Reshaping a minibinder against a BolA family protein

A lone tyrosine sits among the histidines, arginines and leucines of this binding site, offering both an aromatic face and a hydroxyl group to a partner. It belongs to the target, a transcriptional regulator of the BolA family from Betaproteobacteria.

The target sequence is: MTRRARIEALLQQALNPEFLNVTDDSAAHAGHGGFDAEGSHFRVRIVSARFAGASRLARHRLVYDALASMMHHEIHALVLDCQAPGEALQAGSSDKPETA

The starting design is a 93-residue minibinder: MSAEEIAEELILVLDEVMEVVEDLDDAAEIFHIFLPLFESKDKEEAVRRVLERAAKSPVFRKYFKKEMAKGKKLSKEQAERYERVLKLLEAAQ

The two are predicted to dock like this:
Amino acid sequence: MTRRARIEALLQQALNPEFLNVTDDSAAHAGHGGFDAEGSHFRVRIVSARFAGASRLARHRLVYDALASMMHHEIHALVLDCQAPGEALQAGSSDKPETA
Amino acid sequence: MSAEEIAEELILVLDEVMEVVEDLDDAAEIFHIFLPLFESKDKEEAVRRVLERAAKSPVFRKYFKKEMAKGKKLSKEQAERYERVLKLLEAAQ
């Protein structure tokens, strides 16, 4: 199972999202040569009712807690877009927003 | 500002800085500087630790200054936030 797929599985389990997209950004940031062919830099777009009424800090903590087993060794950078249902209707937060 | 309010501002800065970081090692360093916000149970200590580490990191300062230098492209809210965070970083040195 790839790191991206493991991130997806962990977030599905912990946060039961209505929408989840995990992108591996590592290749786009210039090829790390050598022995680590797996991605280590990820972007996450997630819509979950668990974020409703939660501060930006609380939302980030929910994600980081869900991914704790992968931090420090498998995830070297993580960029988050965490929204509650209804907030995702401001689709300008992504470059392909028409899908909601 | 409370620790909660400072943490909220630091997360916004992190997100904005990470959008412009292209070097994987730089991104990893910045990411690790901010981890205490998300892993520590003590918000006040986490904020203090992040500010101290960020203030001492040439990598973070490079990208933060790059973002601040976009002044005319920043929203008023972003510019005011960056100014507040800069003062916190200076106080933490």
């Amino acid at each position: 199972m790839t790191r991206r797929a493991r991130i997806e599985a962990l977030l599905q389990q912990a946060l039961n999202p209505e929408f989840l997209n995990v992108t591996d950004d590592s290749a786009a940031h210039a090829g790390h040569g050598g022995f680590d062919a797996e991605g280590s830099h990820f972007r996450v777009r997630i819509v979950s009712a668990r974020f409703a009424g939660a501060s930006r800090l609380a939302r980030h903590r929910l994600v980081y807690d869900a991914l704790a087993s992968m931090m420090h060794h498998e995830i070297h950078a993580l960029v988050l877009d965490c929204q509650a249902p209804g907030e995702a209707l401001q689709a300008g937060s992504s470059d392909k927003p028409e899908t909601a | 500002m409370s620790a909660e309010e400072i943490a909220e501002e630091l997360i916004l800065v992190l997100d904005e800085v990470m959008e412009v970081v292209e070097d994987l090692d730089d991104a990893a360093e910045i990411f690790h500087i901010f981890l205490p916000l998300f892993e520590s149970k003590d918000k006040e200590e986490a904020v203090r630790r992040v500010l101290e580490r960020a203030a001492k990191s040439p990598v973070f300062r490079k990208y933060f200054k790059k973002e601040m230098a976009k002044g005319k492209k920043l929203s008023k809210e972003q510019a005011e936030r960056y100014e507040r965070v800069l003062k916190l970083l200076e106080a933490a040195q």

All structures and binding changes here are predicted, and none is measured. Each variant is made from the incumbent, the best design so far, and compared with it.

At the start, the binder's first helix lays E8, I11 and L12 against the target around R56 and L57. Its second helix brings F31 and F38 to the tyrosine, target Y64, and L24 to target H29 and H41.

The first variant is F38R, in the second helix, and predicted binding is greatly reduced. The phenylalanine rests against target L57, H60 and Y64, while the arginine keeps H60 and Y64 but leaves L57. A flexible, charged side chain is probably a poor substitute for a ring on this largely nonpolar patch.

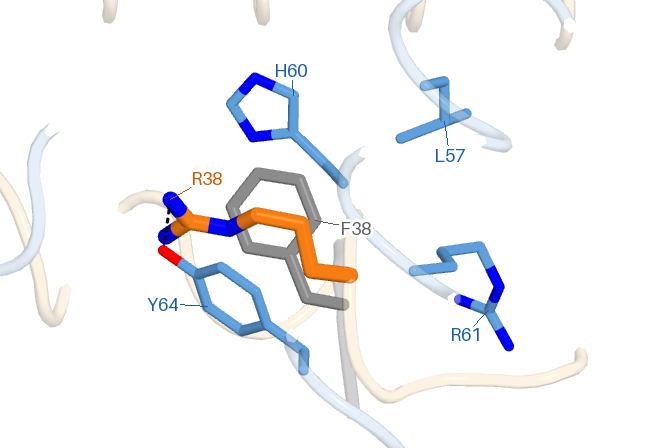
F38R is shown with target L57, H60, R61 and Y64, with the old side chain in gray, the new one in orange and the target residues in blue. Dashes in these pictures mark polar contacts in a single prediction; the discussion ignores those that don't recur across predictions.

F31R, on the same helix, scores far below the incumbent. F31 nestles among target Y64, M71, H76, A77 and L78, and with arginine there the binder cannot be placed reliably. The likely trouble is the cost of burying a charge.

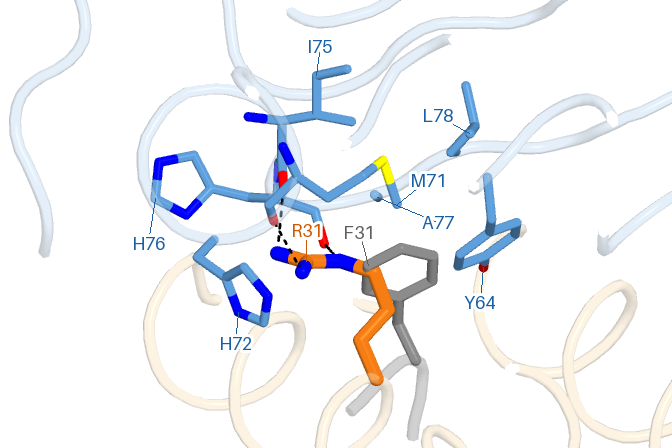
F31R is shown with target Y64, M71, H76, A77 and L78.

With E19S, in the first helix, predicted binding is essentially unchanged. The glutamate forms a salt bridge with target R43, whereas serine makes no lasting contact. That bridge seems to be worth little, perhaps because water competes for both charges. The starting design stays.

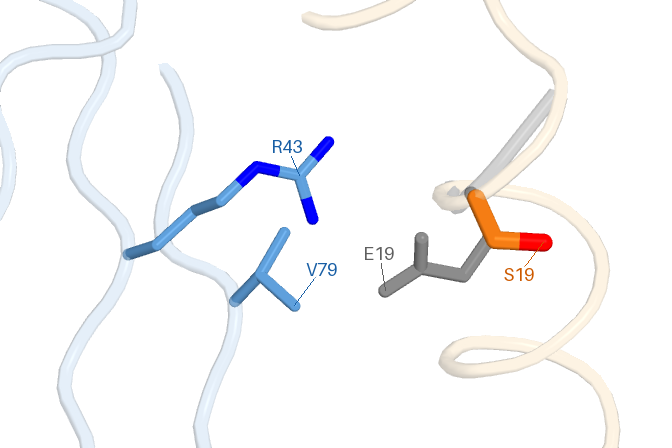
E19S appears beside target R43 and V79.

E19W/L24S/K41D changes the first helix, the second helix and the following loop, and predicted binding is reduced. W19 trades the bridge to target R43 for packing against D81. S24 holds on to target H41 but loses H29, and D41 gives up a glancing contact with target R61. No single replacement can be blamed.

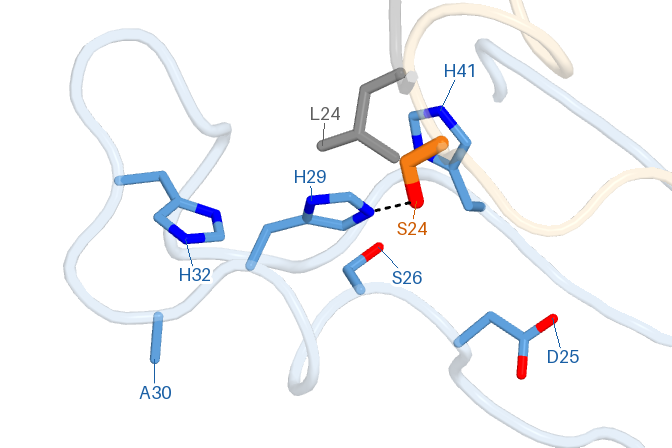
L24S is shown with target S26, H29, H32 and H41.

F31H scores above the incumbent. The histidine still lies against target Y64, H76 and A77, leaves M71, and swaps packing on L78 for a hydrogen bond to its backbone. Unlike arginine, it keeps a compact, flat ring while adding polar atoms, which may suit the edge of a strand. F31H is carried forward.

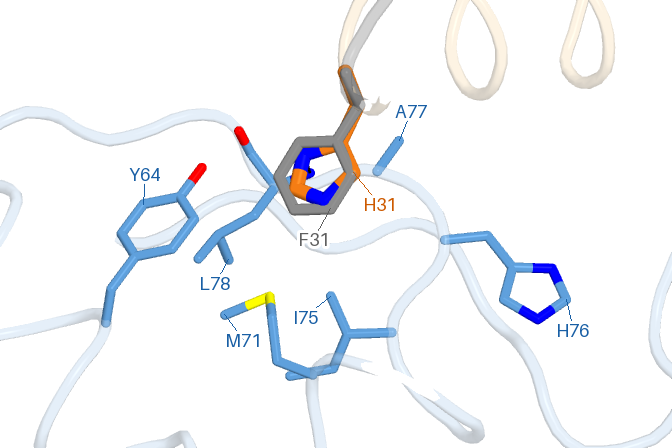
F31H sits among target Y64, M71, H76, A77 and L78.

Next comes L12Y, in the first helix, and predicted binding is improved. Both side chains lean on target R56, but an aromatic ring plausibly offers the arginine a better surface. Elsewhere, binder D15 and H31 gain hydrogen bonds to target H60 and Y64 respectively, although binder R81 comes near the like-charged R56. The incumbent is now L12Y/F31H.

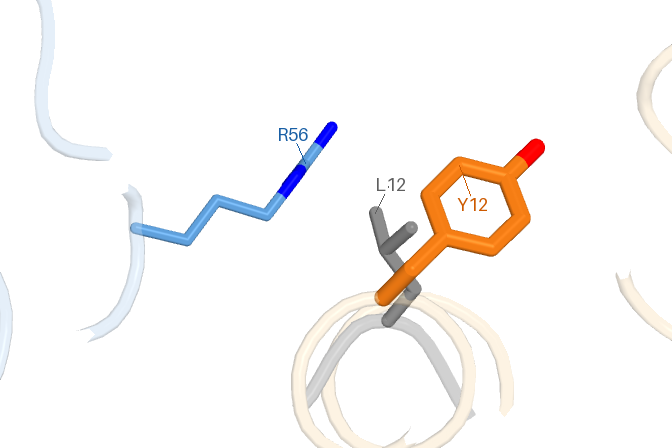
L12Y is drawn next to target R56.

L24E, in the second helix, scores far below this incumbent. Leucine packs against target H29 and H41, and its backbone hydrogen-bonds to H41. Glutamate only grazes that region and loses the bond, while binder H31 loses its bonds to target Y64 and L78. The replacement may unseat the helix.

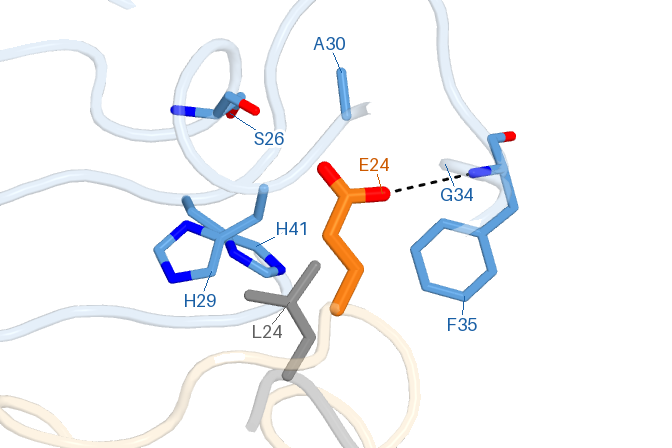
L24E is shown with target S26, H29, F35 and H41.

With I11F, in the first helix, predicted binding is sharply reduced. Either residue touches target R56, L57 and H60, but nearby binder E8 loses its packing on S55 and R56 and its bond to the R56 backbone. The ring is probably too bulky for the space.

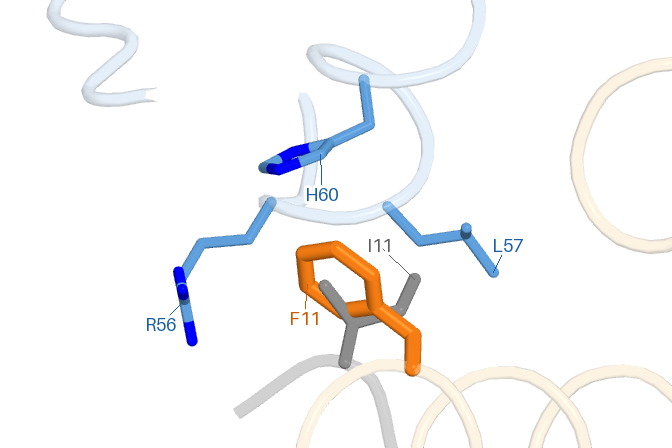
I11F appears with target R56, L57 and H60.

E8W/A28N/F38S, spanning the first two helices, scores far below the incumbent. Beforehand, E8 hydrogen-bonds to target S55 and the backbone of R56 and L57, A28 brushes H41, H76 and A77, and F38 covers L57, H60 and Y64. The variant has no trustworthy modelled arrangement. Losing the ring is a plausible cause, but the replacements cannot be separated.

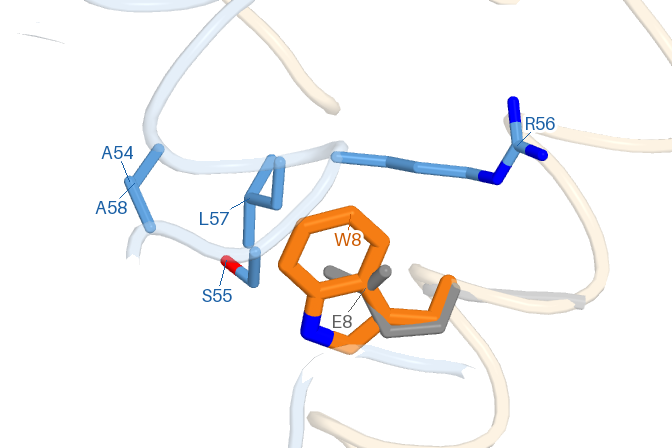
E8W is shown with target S55, R56 and L57, with the variant overlaid on the earlier design's pose.

F38Y adds only a hydroxyl group, and predicted binding is greatly reduced. Tyrosine keeps the phenylalanine's partners, reaches target R61 and hydrogen-bonds to H60. However, binder E8 loses part of its hold on target S55 and R56, and binder K43 approaches the similarly charged R61. Making room for the hydroxyl may cost more than its bond returns.

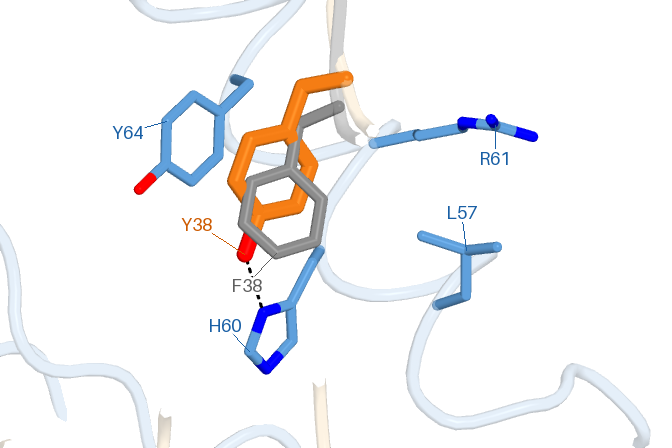
F38Y lies among target L57, H60, R61 and Y64.

E8K reverses a charge in the first helix and leaves predicted binding about the same. The glutamate's hydrogen bonds to target S55, R56 and L57 disappear, and lysine simply rests on L57. A new salt bridge from binder E4 to target R61 may compensate. The incumbent keeps E8.

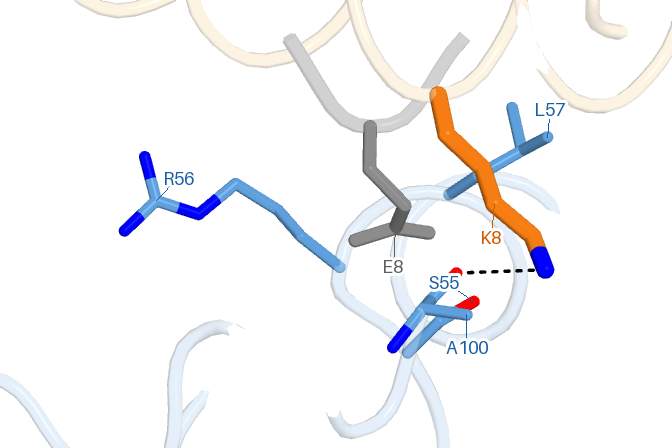
E8K is drawn with target S55, R56 and L57.

L37V, late in the second helix, scores below the incumbent. Both residues bond to target R61 through their backbone, so that contact does not explain the result. Valine's branched shape is less comfortable in a helix, which could matter here.

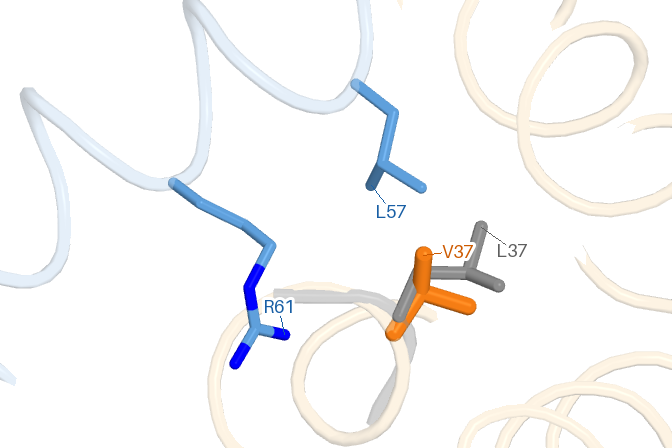
L37V appears beside target L57 and R61.

With Y12E, predicted binding is reduced. Glutamate still lies against target R56, as the tyrosine does, and even adds a salt bridge. Together with the leucine comparison, this suggests that a broad aromatic face is worth more here than an opposite charge.

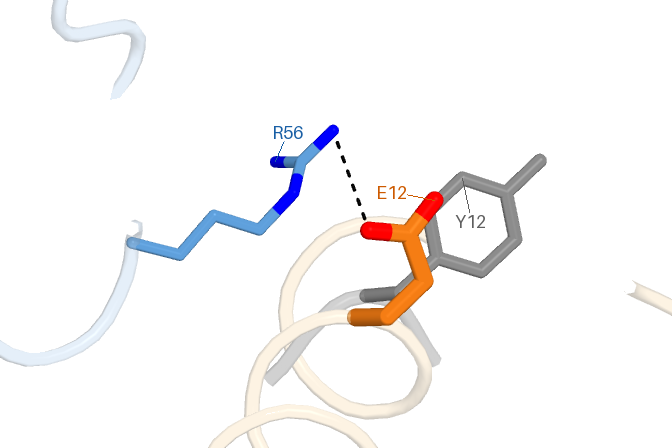
Y12E is shown next to target R56.

D15N, in the first helix, scores below the incumbent. Aspartate makes a salt bridge with target R56 and a hydrogen bond to H60. Asparagine merely skims them, and binder Y12 also loses its contact with R56. Since the two side chains are similar in size, the charge is probably what counts.

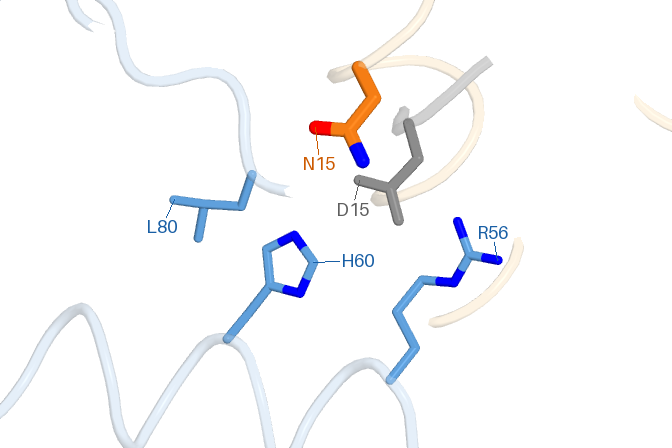
D15N is drawn with target R56, H60 and L80.

H31F restores the original residue, and predicted binding is reduced. Phenylalanine packs against target Y64, H76, A77 and L78 but cannot make the histidine's hydrogen bonds to Y64 and the L78 backbone. The preference for histidine therefore holds with Y12 present.

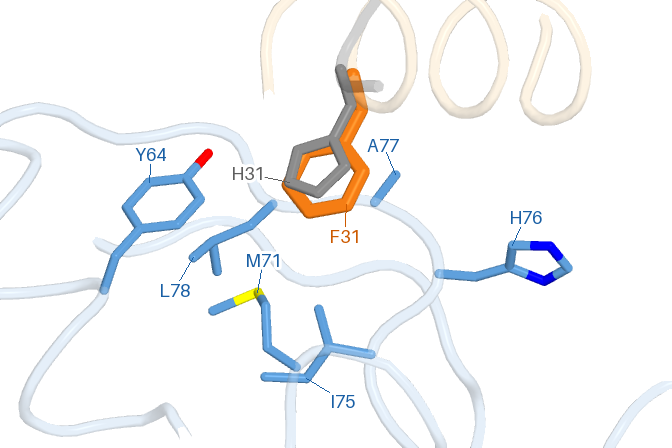
H31F sits among target Y64, H76, A77 and L78.

L37G scores below the incumbent. The backbone bond to target R61 is lost, and glycine finds no stable contact in its place. Both glycine and valine favor helices less than leucine does, so a less settled end to the second helix would fit both results.

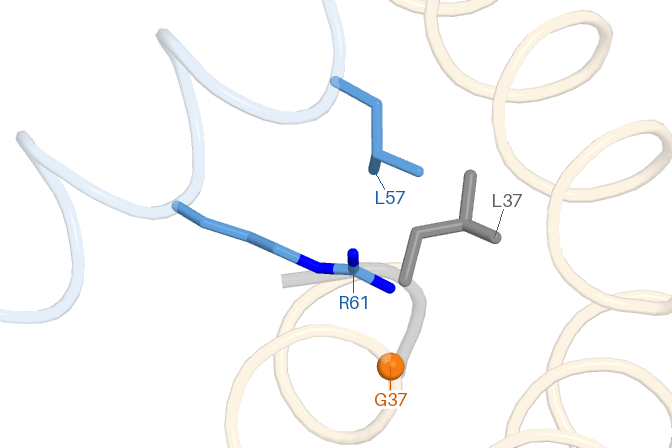
L37G is shown with target L57 and R61.

With S40V, in the loop after the second helix, predicted binding is reduced. The backbone bond to target R61 survives, leaving no clear local explanation, though binder H31 loses its bond to target Y64. Small, polar serine may simply suit the loop better.

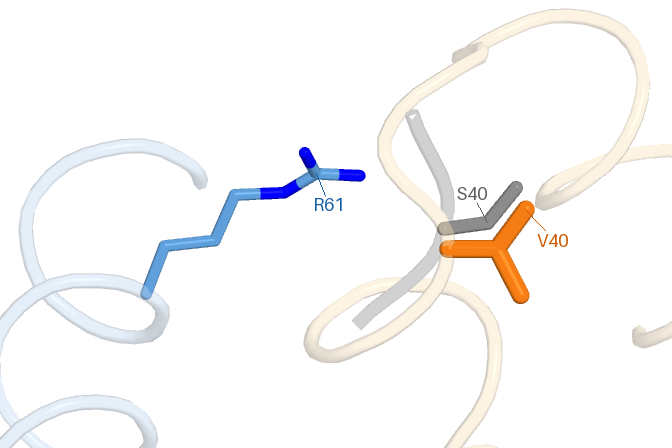
S40V appears beside target R61.

I11V/E39T/K73E scores above the incumbent. In the first helix, the smaller V11 keeps contact with target R56, L57 and H60. In the second, T39 gives up the glutamate's hydrogen bond and packing with target H72, while loop position 73 has no persistent target contact before or after. Binder E4 gains a salt bridge to target R61, and binder A7 and E8 settle against L57. E8 no longer packs on target S55 and R56, and binder H31 loses its bond to Y64. The first helix may sit more snugly, but no replacement can take the credit alone. All three are carried forward.

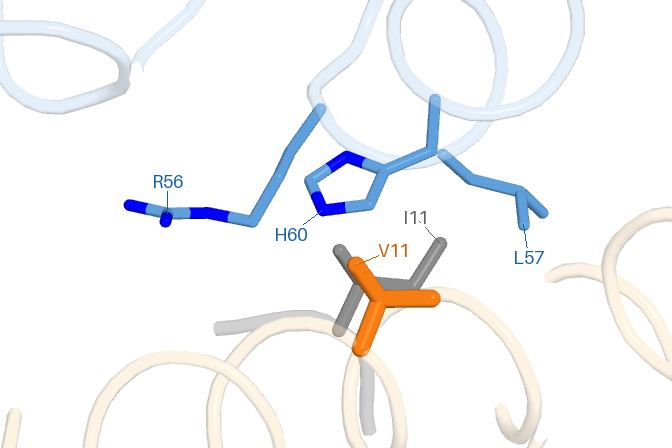
I11V is drawn with target R56, L57 and H60.

L24K leaves predicted binding roughly unchanged. Lysine loses the leucine's contact with target H29 but keeps both the packing and the backbone bond at H41. Set beside the glutamate result, this suggests that H41 is the more important partner. The incumbent keeps L24.

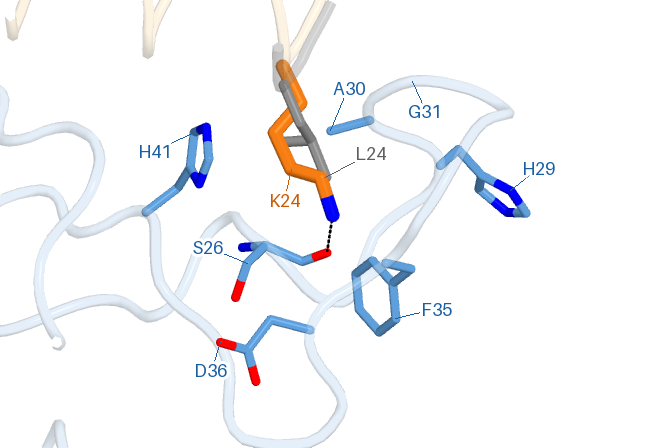
L24K is shown with target S26, H29, F35 and H41.

The best design overall is I11V/L12Y/F31H/E39T/K73E, with a confidently modelled interface and predicted binding greatly improved over the start.

Its sequence is: MSAEEIAEELVYVLDEVMEVVEDLDDAAEIHHIFLPLFTSKDKEEAVRRVLERAAKSPVFRKYFKKEMAKGKELSKEQAERYERVLKLLEAAQ

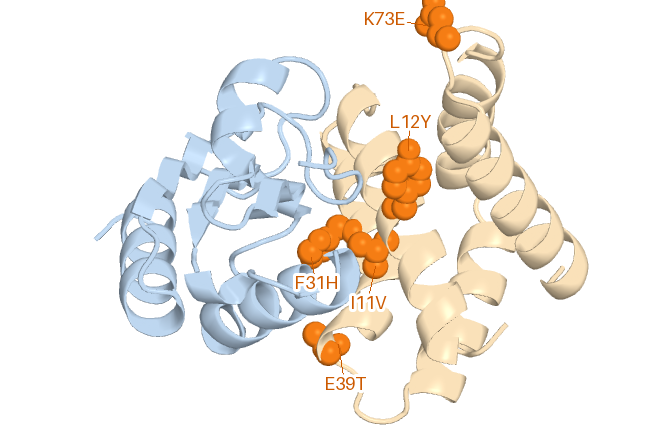
The whole final complex shows the target in pale blue and the binder in pale orange, with orange spheres for side chains that differ from the start.

Against this target, the predictions favor a first helix fitted closely around target R56, L57 and H60. That means a modest aliphatic side chain at binder position 11, tyrosine at 12 and negatively charged aspartate at 15. Binder positions 8 and 19 are more forgiving, accepting lysine and serine respectively.

On the binder's second helix, they favor phenylalanine at 38 against target L57, H60 and Y64, and histidine at 31 against Y64, H76 and A77. The histidine's hydrogen bonds are absent from the final model, so they may not be its whole advantage. Position 24 should preserve the hold on target H41, as leucine and lysine do, and leucine at 37 and serine at 40 are best kept.

The predictions argue against a bulky ring at binder position 11, glutamate at 12 or 24, arginine at 31 or 38, and even an extra hydroxyl at 38. On this surface, a side chain's fit appears to count for more than an added hydrogen bond or salt bridge.